# Nanobody design against a PF08974 domain protein

The target is a PF08974 domain protein from Filifactor alocis.

Target sequence: MGIIANYNYLSNKDLKELKTFYSEKNEAFKETEEVNSDVKISLDLDKMWDVLHFVLTGTSGSEPIKNNPLSEAILGVTFIEEVEEFLSYTEKVRIQDIVSALRHFDIETAMETFSMKECQIANLYPDIWNDKEETDEIKEELTDYFYKLKDFYQKILEVNGNVTITIC

Starting nanobody, numbered sequentially: QVQLQESGGGLVQPGGSLRLSCAASGFTLNDAANRWYRQAPGEEREFVAFIKRNGDSTNYADSVKGRFTISRDNGKNTLYLQMNSLKPEDTAVYFCVAWQNPLGQSWGQGTQVTVSS

Computed backbone of the complex, before any changes:
């Protein structure tokens, strides 16, 4: 039921095929093409992509920030709008910048000022911000997802890969 | 908040033309891709036309290609569908749709187009 963000390694060959498939006579109801790869680097942020974007950038993931590697880490760089689901990709030339930005972000300090009320005011998905007793658990979960996000992009950098992102 | 309001539907003879409009408020249409869909009674909703956020790219269902033209007037924040050479099979309720972000899309209420002799 929830809207879940998935991050996957994307080879140069698959990136080229992705661009070709969606840049031509694509219809809005075409399903996202499944990418097959021998390299298995993936990340599932579950429903926490919106609040993590907010923690990293100060704004909801509904507002991608152009040329901001922290926003790009969550939402990607290039959006494929020909499909109804959210689909984006980030080419390998940008990955080092994203890795650097994630390395310089201090998640521990950010969690010291984390506010359930601010998340509620920002209308962040999912709507869980009224349950004050869950605050510490949510902060620990966000910290864990942040480190998984960092690790994911570091692994992509090590194999000189591209990234594809689906949120659906 | 975000509202999309279609207009311009009606009854027209085969071979005729109609221009549908979709006025947006609470949202700037140029900030996302926009689409037209249609739905005939008892049928599934069908993609008709697409325009990319910057207006550089358009795409059409094969059934309407060459007859329909999607466009946008950013000054009026209005999406259009020019429908020419209309056929009875174009009879449907037409919806405009704006994709904002992963969380959602906004749909208009629809406008009826009826092509009948």
């Amino acid at each position: 039921m929830g809207i879940i963000a998935n991050y996957n390694y994307l080879s140069n060959k698959d990136l080229k095929e992705l661009k070709t498939f969606y840049s031509e006579k694509n219809e809005a109801f075409k399903e996202t093409e499944e990418v097959n790869s021998d390299v298995k680097i993936s990340l599932d942020l579950d429903k926490m992509w919106d609040v993590l974007h907010f923690v990293l950038t100060g704004t909801s993931g509904s507002e991608p920030i152009k040329n901001n590697p922290l926003s790009e880490a969550i939402l990607g760089v290039t959006f494929i709008e020909e499909v109804e689901e959210f689909l984006s990709y980030t080419e390998k030339v940008r990955i080092q910048d994203i890795v650097s930005a994630l390395r310089h972000f201090d998640i521990e300090t950010a969690m010291e000022t984390f506010s359930m009320k601010e998340c509620q005011i920002a209308n962040l998905y999912p709507d869980i911000w009224n349950d004050k007793e869950e605050t510490d658990e949510i902060k620990e979960e966000l910290t864990d997802y942040f480190y998984k996000l960092k690790d994911f992009y570091q692994k992509i950098l090590e194999v000189n890969g591209n990234v594809t992102i689906t949120i659906c | 908040q975000v509202q999309l309001q279609e207009s311009g539907g009606g009854l027209v003879q085969p071979g005729g033309s109609l221009r549908l409009s979709c006025a947006a408020s609470g949202f700037t249409l140029n900030d996302a891709a926009n689409r037209w869909y249609r739905q005939a009674p008892g049928e599934e909703r069908e993609f008709v036309a697409f325009i990319k956020r910057n207006g550089d790219s358009t795409n059409y269902a094969d059934s309407v290609k060459g007859r329909f033209t999607i466009s946008r007037d950013n000054g009026k924040n209005t999406l259009y569908l020019q429908m020419n050479s209309l056929k009875p099979e174009d009879t449907a309720v037409y919806f405009c749709v704006a994709w904002q972000n992963p969380l959602g899309q906004s749909w208009g209420q629809g406008t009826q187009v009826t092509v009948s002799s």

All structures and outcomes here come from computational prediction, not from experiment.

## Step 1

The replacements are R to K at position 35 (CDR1) and F to Y at position 50 (CDR2). R35 hydrogen-bonds to the backbone of target E81 and V83, while F50 packs against target E81 and E82. The variant is expected to be a much weaker binder, and the starting design remains the running best. No reliable pose emerges. Lysine may be unable to reproduce arginine's spread of hydrogen bonds.

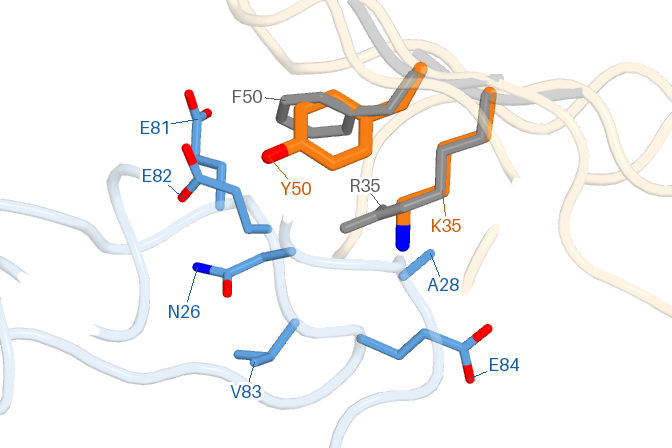
R to K at 35 and F to Y at 50, laid onto the earlier pose near target E81 to E84, with old side chains gray, new ones orange and target residues blue. Throughout, dashed lines are the polar contacts of just the one model drawn; the description keeps to bonds found in a majority of the models.

## Step 2

This step changes A to N at position 32 (CDR1), R to D at position 53 (CDR2) and L to Y at position 103 (CDR3). A32 grazes target E81, R53 forms a salt bridge with it, and L103 rests on target W49 and Y125. Together they are predicted to destabilize the complex severely and are dropped. The binder's placement is uncertain, but aspartate plausibly turns attraction to E81 into repulsion.

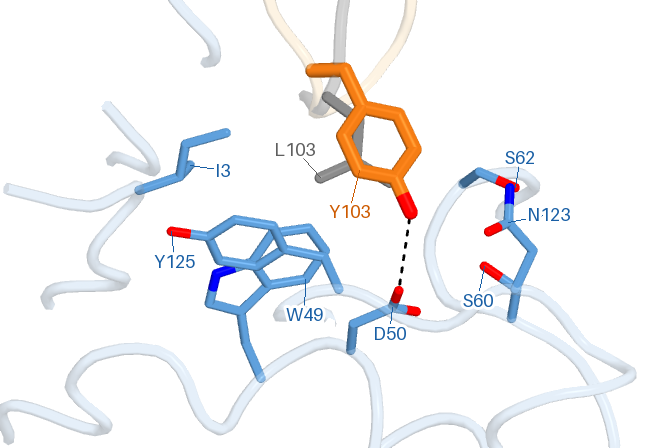
L to Y at 103, near target I3, W49 and Y125.

## Step 3

Next come F to V at position 50 and P to I at position 102 (CDR3). F50 lies against target E81 and E82, and P102 against the hydrophobic target residues W49, F86 and I167. A far weaker binder is expected, so neither is kept. No dependable structure results. Isoleucine is also nonpolar, but lacks the ring that may hold CDR3 in shape.

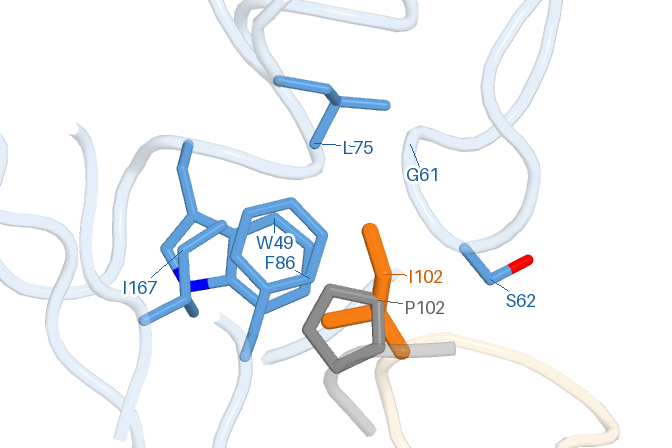
P to I at 102, near target W49, F86 and I167.

## Step 4

P to I at position 102 is now paired with R to W at position 35, altering contacts with both the target's hydrophobic patch and its E81 and V83 backbone. The pair is predicted to destabilize the complex greatly and is discarded. Again the pose is unresolved. The shared isoleucine is a suspect, though either partner replacement could be harmful too.

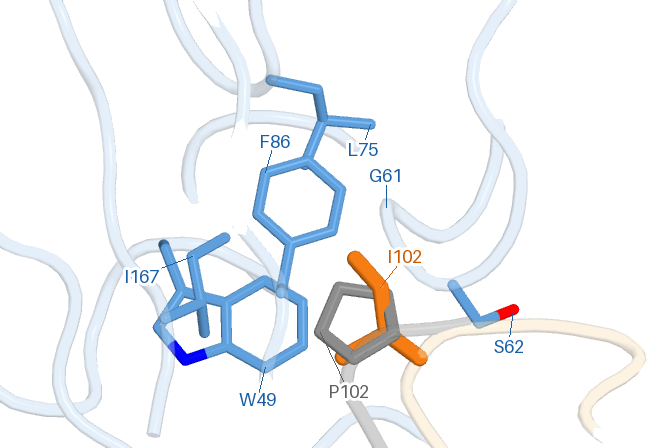
P to I at 102, with target W49, L75, F86 and I167.

## Step 5

CDR3 receives N to G at position 101 and G to N at position 104. N101 packs against target S62, while G104 has no steady contact. This variant is expected to be a stronger binder and becomes the running best.

N104 packs on S62 and hydrogen-bonds to its backbone, leaving G101 only brushing target S62 and P64. Binder K52 gains a hydrogen bond to the target F79 backbone, R53 packs on F79, and P102 reaches target L75. The exchange may let the loop seat more closely.

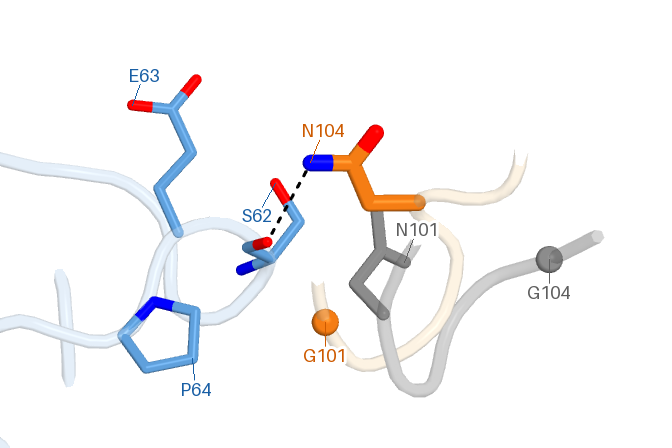
N to G at 101 and G to N at 104, beside target S62, E63 and P64.

## Step 6

The replacements are N to I at position 59 (CDR2), G to Q at position 101 and N to R at position 104. The old residues respectively touch target N26, skim S62 and P64, and hydrogen-bond to S62. The set is predicted to destabilize the complex and is rejected.

I59 meets target E82, Q101 meets P64, and R104 forms a salt bridge with E63. However, the pose shifts: binder K52 and R53 lose target F79, and P102 loses W49. The new contacts apparently do not repay these losses.

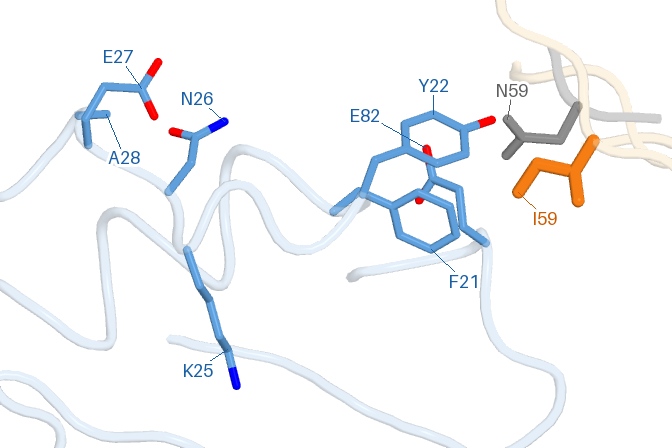
N to I at 59, near target N26 and E82.

## Step 7

This step tests F to D at position 50 and R to W at position 53. F50 contacts target E81 and E82, and R53 packs on F79 and pairs with E81. Expected to be a much weaker binder, the variant is set aside. It has no trustworthy pose, but adding an acid and removing a base probably suits this acidic loop poorly.

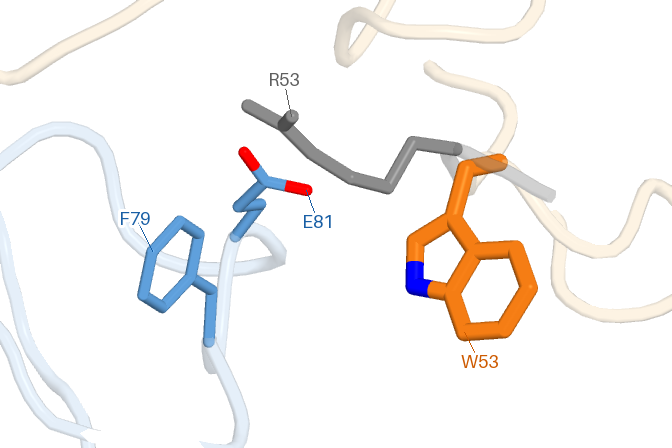
R to W at 53, laid onto the earlier pose beside target F79 and E81.

## Step 8

CDR3 takes W to Y at position 99 and L to E at position 103. W99 leans on target E84, and L103 on target I3, W49 and Y125. The changes are predicted to destabilize the complex sharply, leaving the running best unchanged. Although no pose is secure, placing a charge against leucine's largely nonpolar partners is a likely cost.

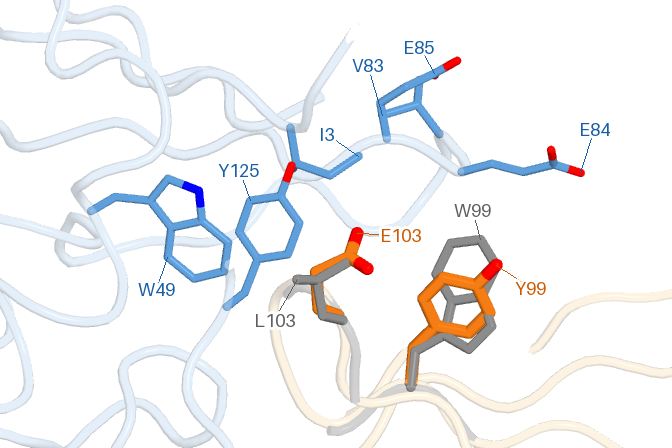
L to E at 103 and W to Y at 99, near target W49, Y125 and E84.

## Step 9

Here the replacements are A to N at position 33 (CDR1) and T to Q at position 58 (CDR2). A33 sits against target E81, whereas T58 makes no lasting contact. The result is expected to be a far weaker binder and is dropped. The complex cannot be modelled confidently; there may be little room beside E81 for anything larger than alanine.

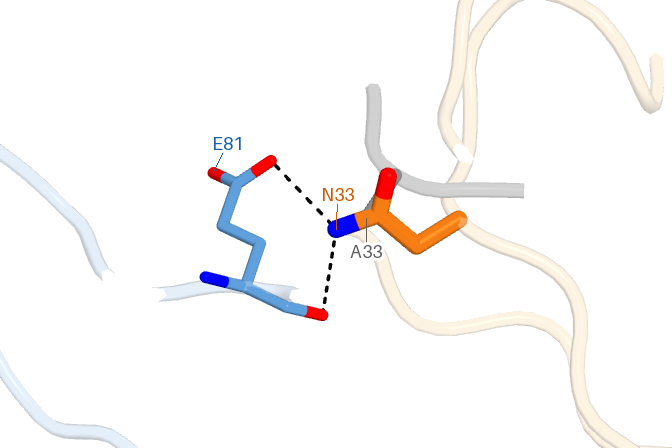
A to N at 33, beside target E81.

## Step 10

A to R at position 33 accompanies P to V at position 102. A33 touches target E81, and P102 contacts target W49, L75, F86 and I167. The pair is predicted to destabilize the complex heavily and is not kept. No clear binding mode appears. Despite its complementary charge, arginine may crowd E81, or the loss of proline may dominate.

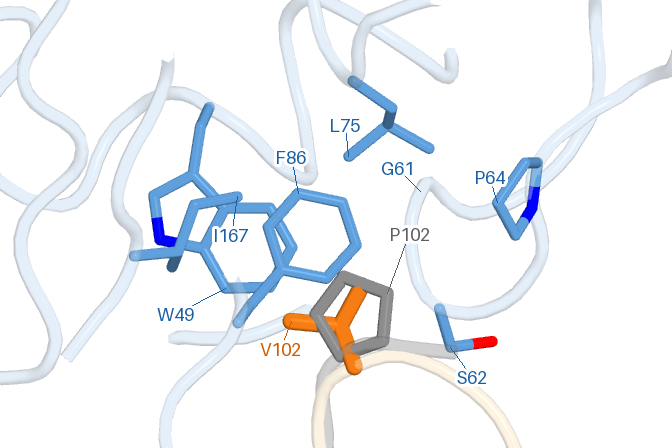
P to V at 102, near target W49, L75, F86 and I167.

## Step 11

This step makes F to I at position 50, beside target E81 and E82, and P to T at position 102, on the hydrophobic patch. A much weaker binder is expected, and the running best stands. The pose is undetermined. Both new side chains branch next to the backbone, which may fit these sites badly.

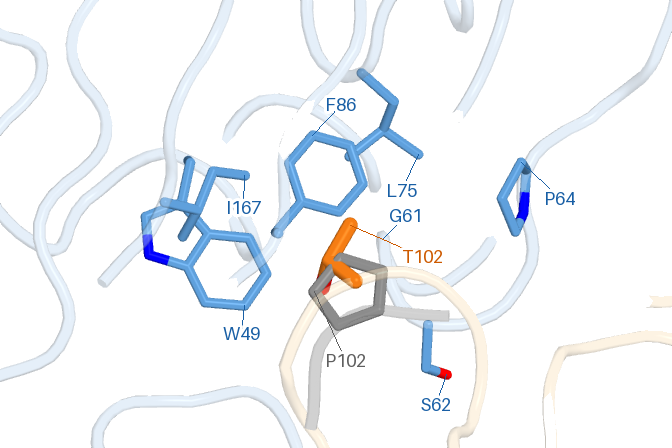
P to T at 102, near target W49, L75, F86 and I167.

## Step 12

The replacements, both in CDR3, are W to Q at position 99 and Q to E at position 105. W99 packs on target E84, while Q105 has no stable partner. They are predicted to stabilize the complex and enter the running best.

Q99 only grazes target E81, E105 makes no steady contact, and the binder's framework Y37 loses its hydrogen bond to E84. These contacts do not explain the gain.

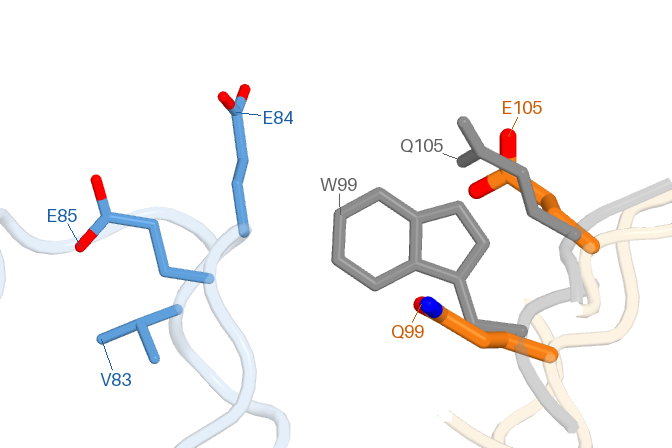
W to Q at 99 and Q to E at 105, near target V83, E84 and E85.

## Step 13

Next are D to N at position 31 (CDR1) and N to K at position 59. D31 forms a salt bridge with target K66, and N59 lightly touches target K25 and E82. The variant is expected to bind about equally well, so the running best is retained.

N31 loses the bridge, while K59 packs on E82 and binder S57 hydrogen-bonds to it. Loss and gain may cancel.

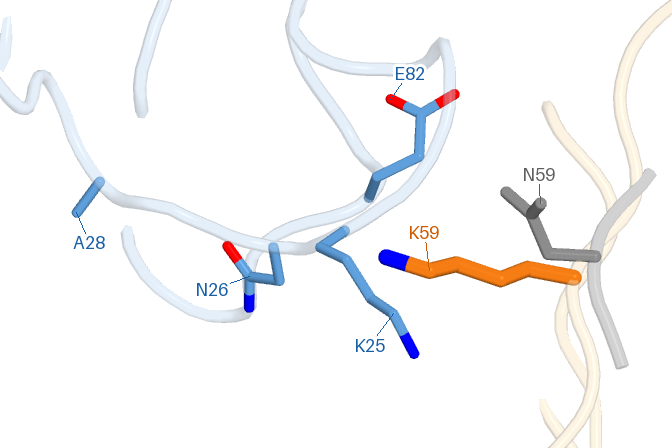
N to K at 59, near target K25 and E82.

## Step 14

CDR2 receives K to R at position 52, N to Q at position 54 and T to W at position 58. K52 bonds to the target F79 backbone and pairs with E82, N54 skims target K66, and T58 has no steady partner. This is expected to be a weaker binder and is rejected.

R52 keeps the salt bridge but not the backbone bond, and neither Q54 nor W58 engages the target. Arginine may fit less neatly than lysine.

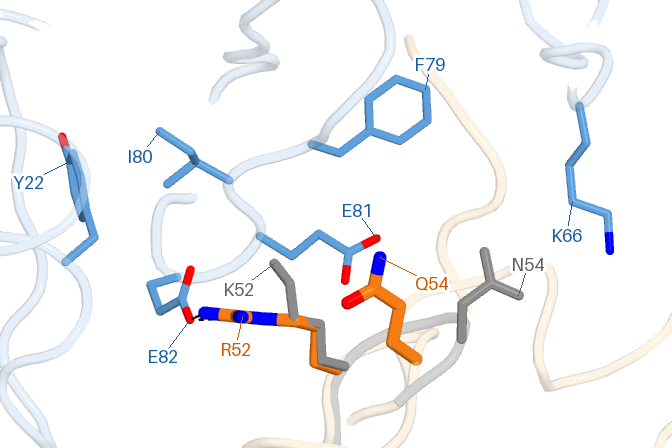
K to R at 52 and N to Q at 54, near target K66, F79 and E82.

## Step 15

This step combines R to A at position 35 with N to S at position 104. The old residues hydrogen-bond to the target backbone at E81 and S62, respectively. The pair is predicted to destabilize the complex greatly and is discarded.

A35 loses contact, S104 only packs on S62, and binder K52 loses its bond to target F79. The shorter side chains probably cannot reach their backbone partners.

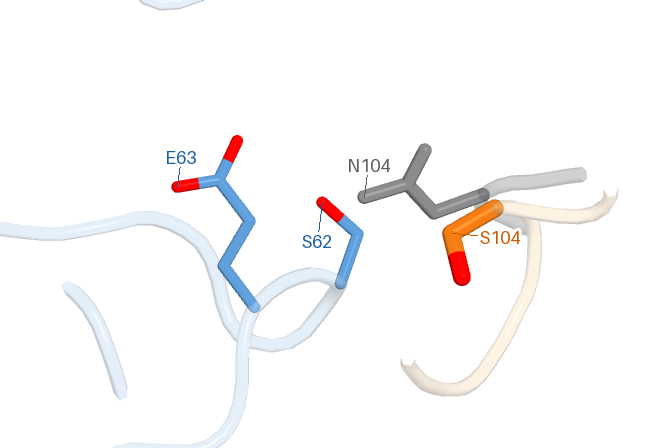
N to S at 104, beside target S62 and E63.

## Step 16

The replacements are F to Y at position 50, N to R at position 59 and L to D at position 103. F50 contacts target E81 and E82, N59 brushes K25 and E82, and L103 packs on I3, W49 and Y125. A far weaker binder is expected, so none is kept.

Hydrogen bonds form from Y50 to target E82, R59 to the Y22 backbone, and Y37 to E84, while K52 loses its F79 bond. D103 loses Y125 and puts a charge against I3 and W49, which plausibly outweighs the gains.

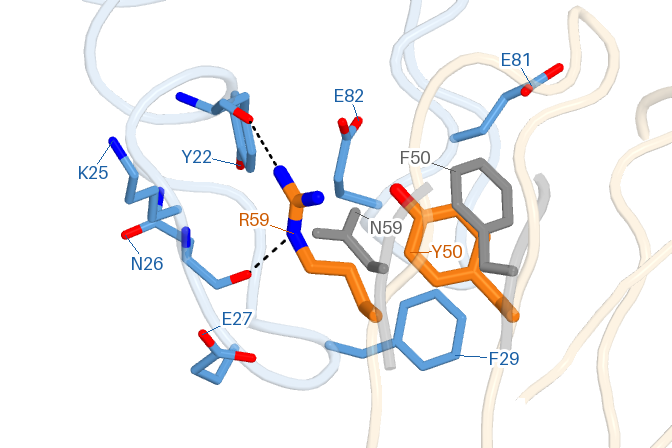
N to R at 59 and F to Y at 50, near target Y22, E81 and E82.

## Step 17

This step makes F to L at position 50, N to G at position 54 and Q to R at position 100 (CDR3). F50 packs on target E81 and E82, N54 grazes K66, and Q100 grazes S62 and P64. The set is predicted to stabilize the complex and becomes the running best.

L50 keeps both contacts, G54 makes none, and R100 also brushes target E63. Binder K52 trades its F79 bond for packing on E81 and E82. Closer packing or added positive charge may help, but no replacement is isolated.

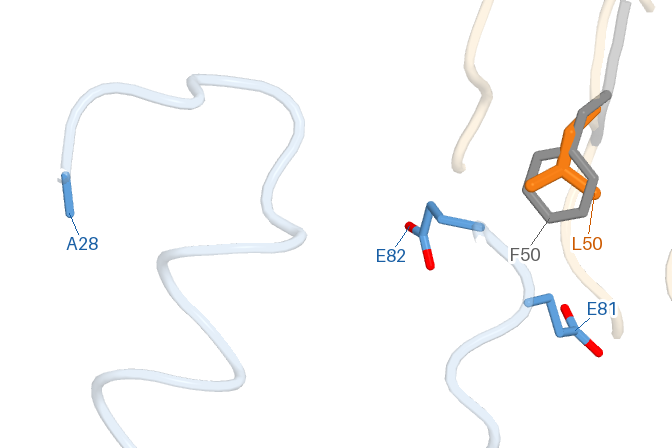
F to L at 50, near target E81 and E82.

## Step 18

The replacements are D to E at position 31, R to Q at position 100 and E to K at position 105. D31 pairs with target K66, R100 skims S62, E63 and P64, and E105 has no steady contact. The variant is expected to be a weaker binder and is dropped.

K105 gains a salt bridge with target E84, and binder R35 bonds to the V83 backbone. However, E31 loses K66 and Q100 loses E63, which may matter more.

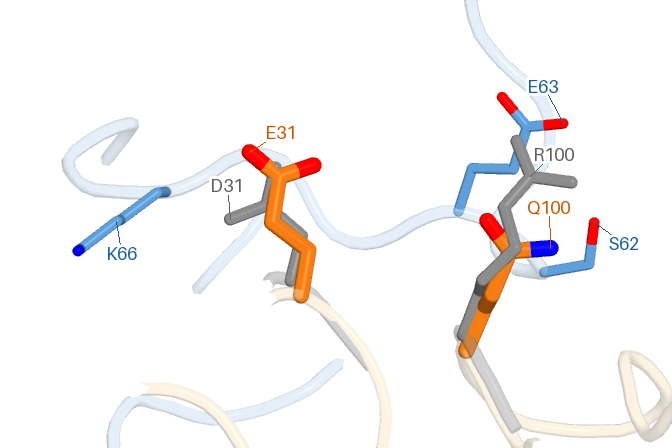
R to Q at 100 and D to E at 31, near target S62, E63 and K66.

## What the target wants

The overall best is the step 17 design, which also carries the replacements from steps 5 and 12. It has a confidently modelled interface and is expected to be a much stronger binder than the starting design.

Final sequence: QVQLQESGGGLVQPGGSLRLSCAASGFTLNDAANRWYRQAPGEEREFVALIKRGGDSTNYADSVKGRFTISRDNGKNTLYLQMNSLKPEDTAVYFCVAQRGPLNESWGQGTQVTVSS

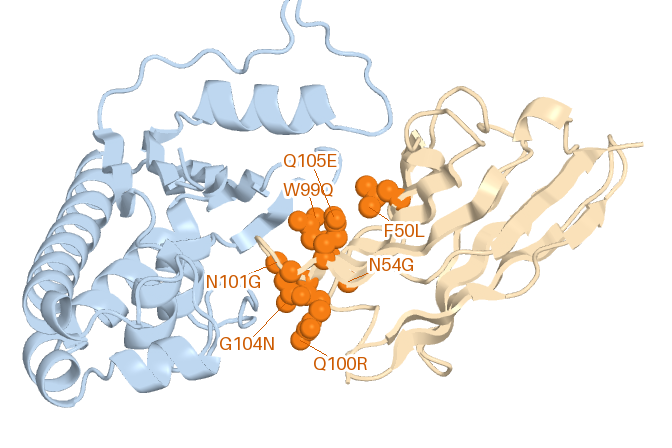
The final complex, with the target pale blue, the binder pale orange and side chains that differ from the start as orange spheres.

Because replacements always come in groups, the preferences at single positions are inferences. Around the target's acidic E81 and E82 loop, the predictions favor basic binder residues: R35 for a backbone hydrogen bond, and K52 and R53 for salt bridges. Beside them, they favor a small A33 and leucine at position 50. Variants with Y, V, I or D at position 50 all fare poorly.

On the hydrophobic patch around target W49, they favor binder P102 against L75, F86 and I167, and L103 against I3 and Y125. Nearby, N104, introduced with G101, bonds to the target S62 backbone. Binder D31 pairs with target K66, though its loss appears tolerable alongside K59.

The predictions argue against acids at binder positions 50, 53 and 103, larger residues at 33, and replacing R35 or P102. They do not favor extra salt bridges or hydrogen bonds that come at the expense of these central contacts.